# Antibody recognition around a tyrosine of a Paenibacillaceae flagellar protein

A tyrosine sat on a helix of the target, a flagellar protein from Paenibacillaceae, between aliphatic side chains and a run of charged and polar ones. The starting antibody Fv met it with aromatic residues from its third heavy-chain loop. All structures and binding effects described here were computed, and none was tested by experiment.

Target sequence: MNYPMCQLCGQSTSPIKNGACETCIEEYDTIRNYIEQHPSANMMEISYATKISIKRINQFVDKGKFILVQKEE

Starting Fv: VH: DVQLVESGGGLVQPGGSRKLSCSASGFTISDYTMHWVRQAPEKGLEWVAYIYSFGSSTYYADTVKGRFTISRDDPKNTLFLQMTSLRSEDTAMYYCVRENFIDFAWVMEFWGQGTTLTVSS VL: DIVMTQATSSVPVTPGESVSISCRSSKSLLNNLGNTGLYWFLQRPGQSPQLLIYRASDRASGVPDRFSGSGSGTAFTLTISRLEAEDVGVYYCMQGLQSPKTFGAGTKLELK

The two are predicted to dock like this:
Amino acid sequence: MNYPMCQLCGQSTSPIKNGACETCIEEYDTIRNYIEQHPSANMMEISYATKISIKRINQFVDKGKFILVQKEE
Amino acid sequence: DVQLVESGGGLVQPGGSRKLSCSASGFTISDYTMHWVRQAPEKGLEWVAYIYSFGSSTYYADTVKGRFTISRDDPKNTLFLQMTSLRSEDTAMYYCVRENFIDFAWVMEFWGQGTTLTVSS
Amino acid sequence: DIVMTQATSSVPVTPGESVSISCRSSKSLLNNLGNTGLYWFLQRPGQSPQLLIYRASDRASGVPDRFSGSGSGTAFTLTISRLEAEDVGVYYCMQGLQSPKTFGAGTKLELK
Repeated sequence: MNYPMCQLCGQSTSPIKNGACETCIEEYDTIRNYIEQHPSANMMEISYATKISIKRINQFVDKGKFILVQKEE
Repeated sequence: DVQLVESGGGLVQPGGSRKLSCSASGFTISDYTMHWVRQAPEKGLEWVAYIYSFGSSTYYADTVKGRFTISRDDPKNTLFLQMTSLRSEDTAMYYCVRENFIDFAWVMEFWGQGTTLTVSS
Repeated sequence: DIVMTQATSSVPVTPGESVSISCRSSKSLLNNLGNTGLYWFLQRPGQSPQLLIYRASDRASGVPDRFSGSGSGTAFTLTISRLEAEDVGVYYCMQGLQSPKTFGAGTKLELK
């Protein structure tokens, strides 16, 4: 059984809602909620608090939806 | 056909309690992050609280933290706002709002018609 | 908290003209996710707020293309071209960058 491709993970194994599978939307939303509550958090803080790996967060950034502001100097 | 209907407002004395309800139809409430937003003439629009669609995590504005509790009853497809220790500053129209994920943004896209709470002696 | 400022409280308007409404934030609204957390709502008389614009410039579904949003950082503009009578009401900007989400005081458009 083939579903449309998820825009966040690239898999076609799950139903799609608004362009992404539920698992990817949940992870993306978890990161968003953490940043809204901790607007100065860096990637390591986000990863530790959410239990979502840095690699996974980078996948969301690579899709053009997260741009982490790097600290000057 | 998406619809949000708030109820439970009315007149209440300072220090009192009130529970607002928001009945949802045309969608499953647990699939969405839901918000309460209030509007008073003196303060305009003020975000109050939301309940997260995944799990039961809740978030509150500092002005209501400790006094208000957002919750939902998924079998009844209903959102609630339990309010205690009410003050005159809580007088407002209260809106139930559905948040949606659109094009990788979360937007407060669908608003109910509101229910009015008046806190007065 | 991020303060949202709409310096103009009321603008008399005539159908067919172009009108711009300004909004400023006390802090840049570009988040660590690369999104600008700026939203515009219209509240018509006797109605609840209606989403017009998200991400500073993207129109919500069903919003006519005469509504356009622009700006970045801390300064934002909603422009209504070829204004129609149904466009009267109060326009609010909102930031969704961080909690608590905060609104401007509103700018009312009313017919002359």

Binder residues are marked HC (heavy chain) or LC (light chain) and numbered sequentially along each chain. Unmarked residues, such as that tyrosine, Y28, belong to the target. Each variant was built on the parent, the best design up to that point.

## The helix around Y28

The first variant combined HC D31N, HC Y52V and HC F54H. HC D31 had grazed K17, HC Y52 had packed on D29 and N33 and hydrogen-bonded to T30 and the helix backbone, and HC F54 had covered E22, I25 and E26. Predicted binding was essentially unchanged, and the parent stayed. The valine kept only slight contact with N33, but new hydrogen bonds from the histidine to E22 and from HC Y50 to E36 may have compensated.

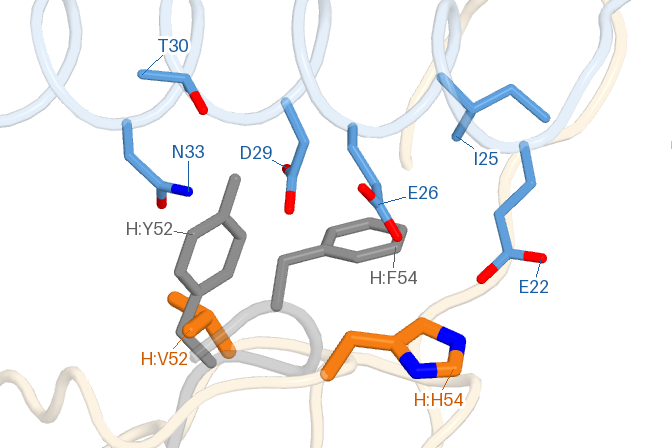
HC Y52V and HC F54H beside E22, E26, T30 and N33, with old side chains gray, new ones orange and target residues blue. Here and below, any dashes link polar atoms that lie close in one sampled model; the description keeps to bonds found in a majority of the models.

HC F101Y was paired with LC L33V. The phenylalanine had packed on I25 and Y28, its backbone bonded to N18, while the leucine had lain against I35 and F66 and shared a backbone hydrogen bond with I67. In a word, the prediction was worse. No reliable pose emerged, so neither the added hydroxyl nor the shortened side chain could be singled out.

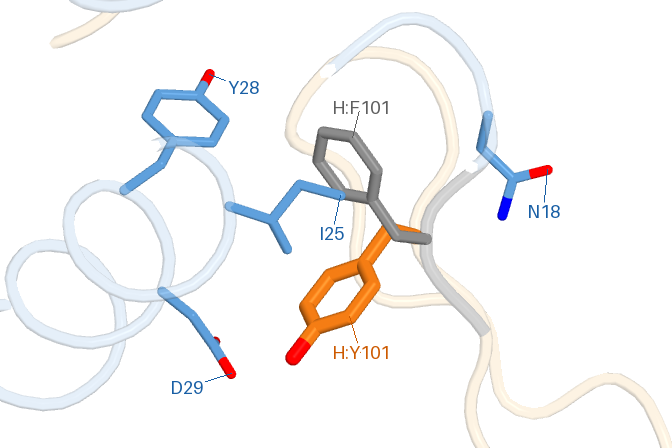
HC F101Y, laid onto the parent's pose, near N18, I25 and Y28.

HC F54K, HC W106F and LC G96S came together. HC F54 had covered the E22–E26 stretch, HC W106 had packed on Y28, D29 and R32, and LC G96 had brushed E36. Predicted affinity improved, and this became the parent. The smaller ring kept the tryptophan's partners, the lysine and serine touched E26 and E36 only lightly, and HC Y50 gained a hydrogen bond to Q37. A positive charge plausibly suited the acidic stretch, though no mutation was tested alone.

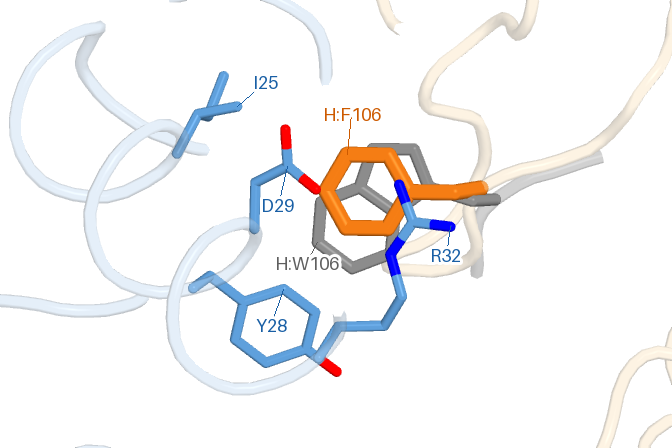
HC W106F against I25, Y28, D29 and R32.

## CDR-H3 and the target's N-terminal loops

HC Y59V and HC F104I replaced a ring resting on Q37 and another packed on Q7, L8, Y28 and K65. Computed binding was about the same, and neither was kept. In a shifted pose the valine hardly reached Q37, while the isoleucine still packed on Q7, L8 and Y28 and preserved a backbone bond to Y28. An aliphatic group apparently sufficed there.

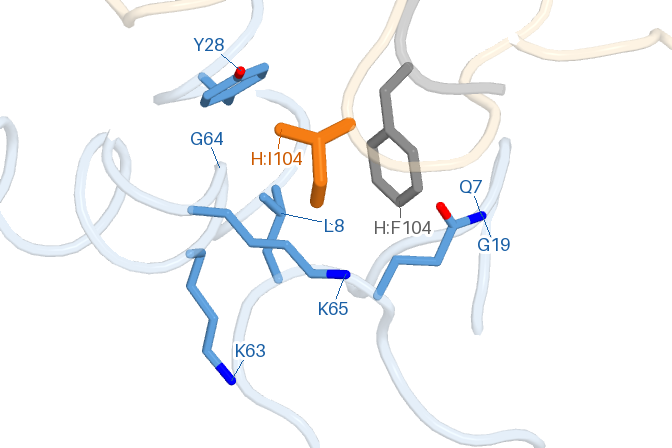
HC F104I among Q7, L8, Y28 and K65.

HC F101I, made alone, removed the ring lying on I25 and Y28. Binding was expected to decrease relative to the parent. The pose shifted, the isoleucine settled on L8 and N18, and HC F104 also lost its hold on Y28. Because the backbone bond to N18 survived, the loss probably reflected shape: a branched side chain did not replace the flat ring.

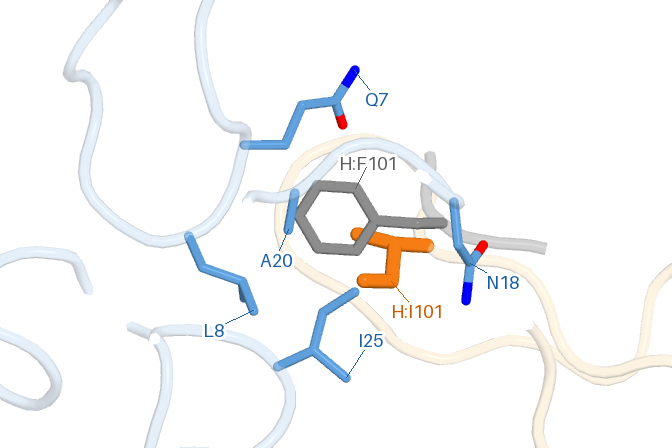
HC F101I near L8, N18 and I25, with the parent laid onto the new pose.

HC F101H and HC F104H altered both phenylalanines that flanked Y28 on this side. They produced weaker predicted binding. The binder moved, HC H101 hydrogen-bonded to Q7 and K65, and HC H104 only skimmed K63, G64 and K65. Neither packed on Y28, suggesting that new polar bonds did not repay the lost hydrophobic contact.

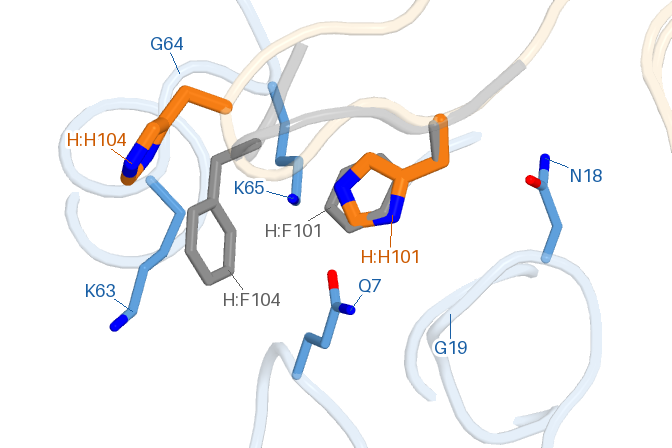
HC F101H and HC F104H near Q7, N18, K63 and K65, with the parent laid onto the new pose.

## The rim and the helix face

HC Y32H removed a tyrosine hydrogen-bonded to K17, and HC S56T changed a residue with no lasting target contact. With both introduced, predicted binding improved, and they were carried forward. Neither new side chain touched the target steadily, and LC L33 exchanged F66 and I67 for V61. These contacts did not explain the gain.

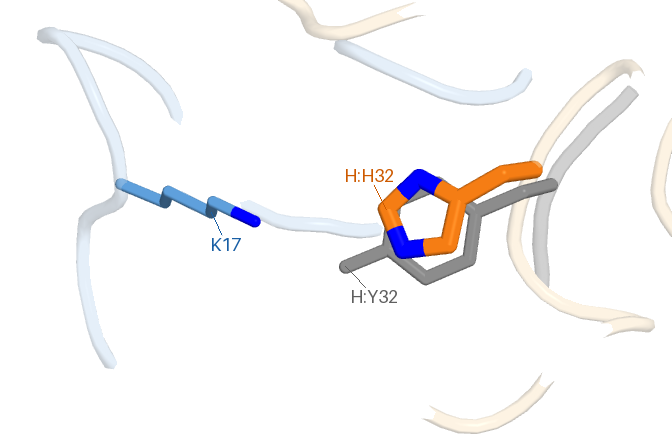
HC Y32H beside K17.

HC F106L accompanied LC S99F. The HC ring had spanned I25, Y28, D29 and R32, and the serine had shared a backbone hydrogen bond with E36. The modelled verdict was worse. The leucine reached only D29 and R32, HC F104 stopped packing on Y28, and LC F99 lay on E36 and Q37 without the backbone bond. Either the thinner cover on Y28 or that missing bond could have been responsible.

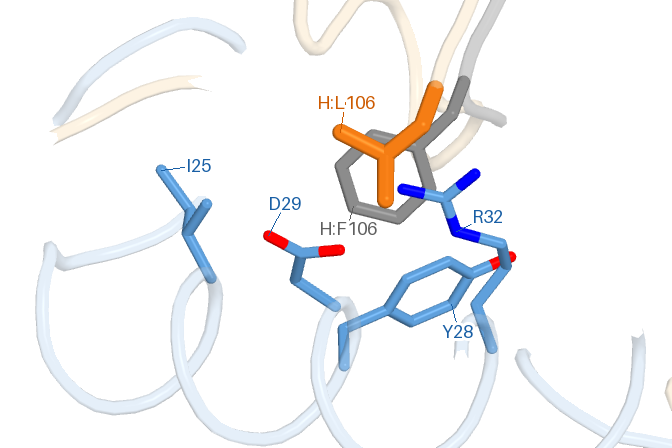
HC F106L facing I25, Y28, D29 and R32.

HC S57A and LC K27R changed residues that had lightly touched N33 and Q37, and P39, respectively. Predicted affinity was unaltered, and the parent was retained. The pose shifted, neither replacement made steady contact, and LC S99 gained a hydrogen bond to Q37. Both old side chains had probably contributed little.

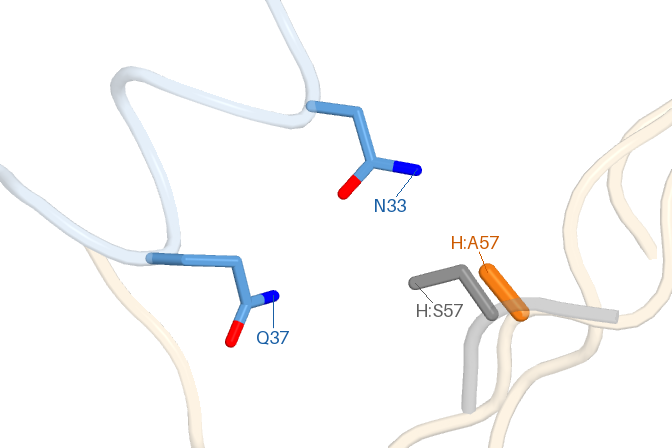
HC S57A near N33 and Q37.

HC F106D and LC G34E put acids in place of the ring spanning I25 to R32 and a glycine grazing K65. Computed binding was far weaker, and no credible pose was found. A carboxylate in a hydrophobic contact beside D29 would likely be costly, although the glutamate may have contributed too.

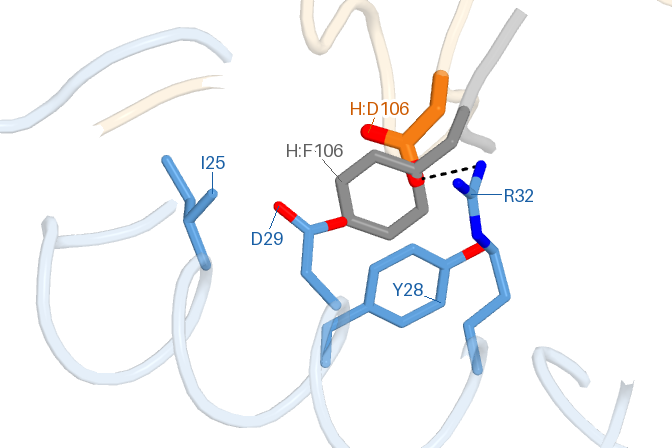
HC F106D beside I25, Y28, D29 and R32.

## The I35 patch and the surroundings of D29

HC D103N came with LC N32I. The aspartate had made no steady contact, and the asparagine had hydrogen-bonded to the backbone of A41. Binding was expected to increase, and the variant became the parent. LC I32 packed on I35, N42, M43 and I46, whereas HC N103 merely brushed I67 and K71. Covering this largely nonpolar patch was the likelier cause, though removing a charge may also have helped.

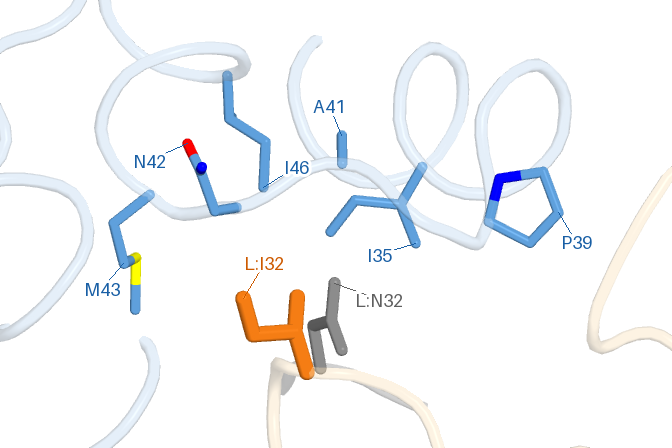
LC N32I among I35, A41, M43 and I46.

HC S53K replaced a serine hydrogen-bonded to D29. It left modelled binding unaltered and was not adopted. The lysine packed on D29 and formed a salt bridge with it, perhaps only trading one polar interaction for another of similar worth.

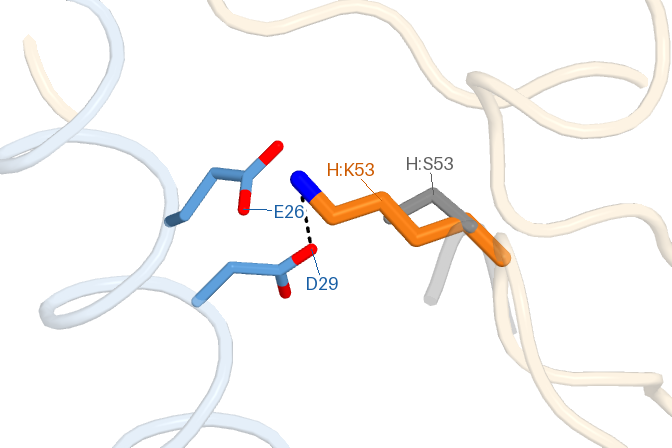
HC S53K near E26 and D29.

HC Y52R, LC L33K and LC L97K each added a positive charge. The tyrosine had engaged D29, T30 and N33, LC L33 had by then packed on Y28, I31 and I35, and LC L97 had grazed I35 and E36. Predicted binding was left essentially unchanged, so the parent stood. In a shifted pose the arginine formed a salt bridge with D29 and kept T30 and N33, LC K33 turned to the backbone of V61 and D62, and LC K97 remained marginal. Polar gains may have balanced the lost packing.

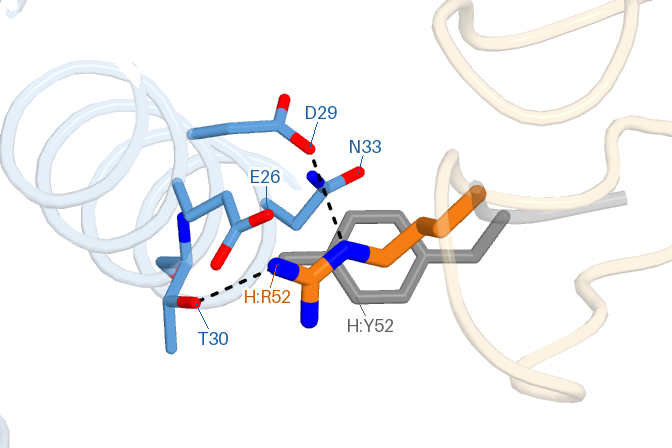
HC Y52R beside D29, T30 and N33.

HC F101S and LC I32W exchanged the ring on I25 and Y28 and the isoleucine on the I35 patch. The prediction was much worse. The serine retained only the backbone bond to N18, while the tryptophan still covered I35, M43 and I46 and reached I57. Given the result for HC F101I, losing the ring was the likelier cause, but the tryptophan's own effect remained unresolved.

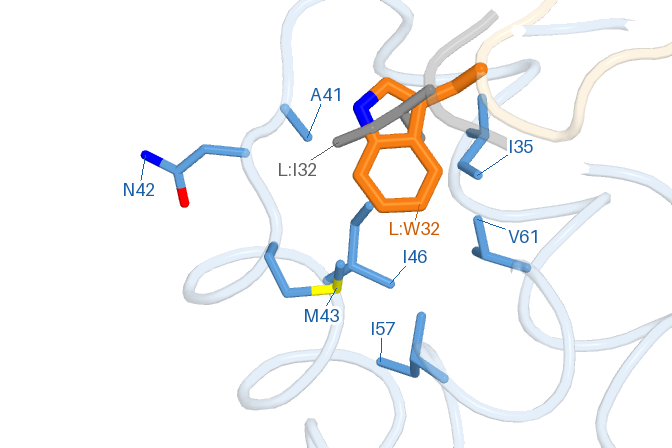
LC I32W among I35, M43, I46 and I57.

## P39 and the edges of the site

LC L97F alone enlarged a leucine that had only skirted I35 and E36. Predicted affinity improved, and the mutation was kept. The new ring packed on P39, while LC L33 gained F60 and LC R55 a backbone hydrogen bond to K71. Aromatic faces pair well with proline rings, which probably accounted for part of the gain.

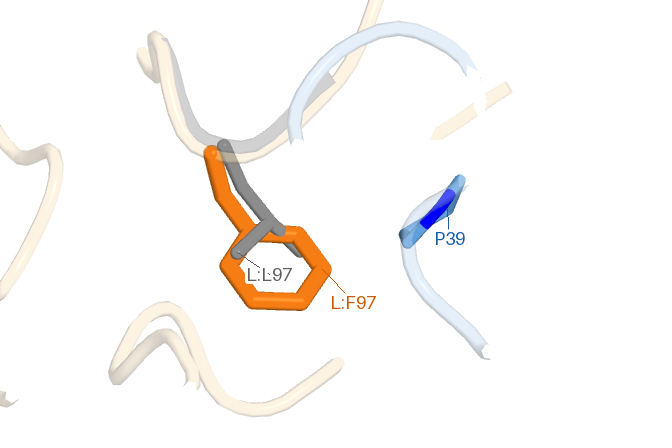
LC L97F beside P39.

HC T33W and LC D58Q replaced a threonine in slight contact with D29 and R32 and an aspartate that formed a salt bridge with K71. Computed binding was weaker. The tryptophan hydrogen-bonded to D29 and packed on R32 and N33, but the glutamine only brushed E72. HC K54 also lost the salt bridge it had acquired with E26, and HC Y52 its bond to the T30 backbone. Crowding or the lost charge pairs could have outweighed the new contacts.

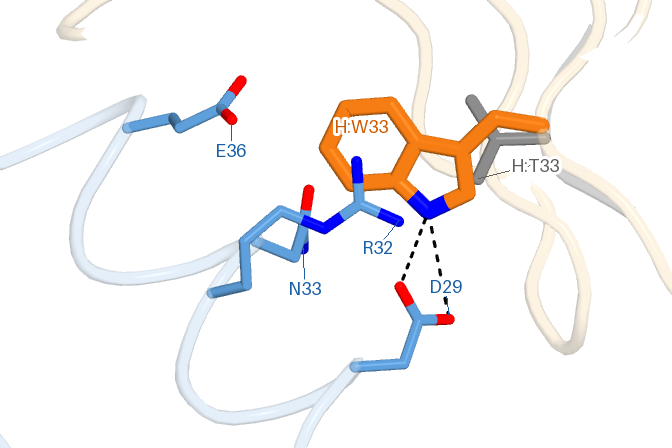
HC T33W near D29, R32 and N33.

## The interface as a whole

The best design was the LC L97F variant, which also carried HC Y32H, HC F54K, HC S56T, HC D103N, HC W106F, LC N32I and LC G96S. It was predicted to bind far better than the start, with moderate confidence in the modelled interface.

Final Fv: VH: DVQLVESGGGLVQPGGSRKLSCSASGFTISDHTMHWVRQAPEKGLEWVAYIYSKGTSTYYADTVKGRFTISRDDPKNTLFLQMTSLRSEDTAMYYCVRENFINFAFVMEFWGQGTTLTVSS VL: DIVMTQATSSVPVTPGESVSISCRSSKSLLNILGNTGLYWFLQRPGQSPQLLIYRASDRASGVPDRFSGSGSGTAFTLTISRLEAEDVGVYYCMQSFQSPKTFGAGTKLELK

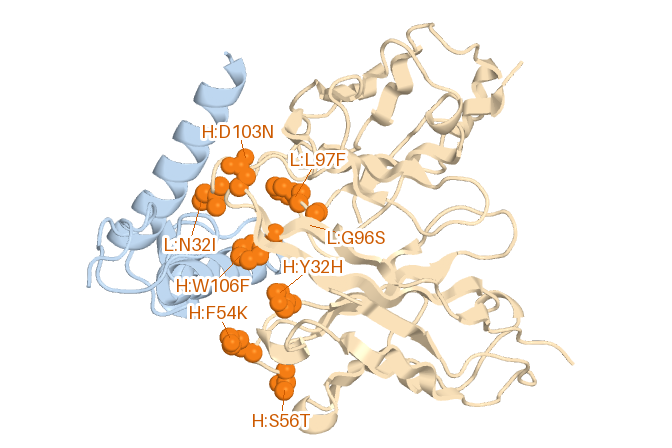
The final complex, with the target pale blue, the binder pale orange and side chains that differ from the start as orange spheres.

The predictions favored a hydrophobic center: phenylalanines at HC 101 and HC 106 over I25 and Y28, supported by a nonpolar side chain at HC 104. They also favored isoleucine at LC 32 on I35, M43 and I46, and phenylalanine at LC 97 on P39.

Around that center, the best model paired HC K54 with E26, HC E99 with R32, LC K101 with E36 and LC D58 with K71, while the backbone of LC S99 bonded to E36. HC 52, HC 53, HC 57 and HC 59 appeared tolerant, and extra positive charge near D29 brought no predicted gain. The models argued most clearly against replacing HC F101. Less certainly, since those mutations came in pairs, they disfavored a leucine or an acid at HC 106, histidine at HC 104, and added bulk at HC 33 or LC 99.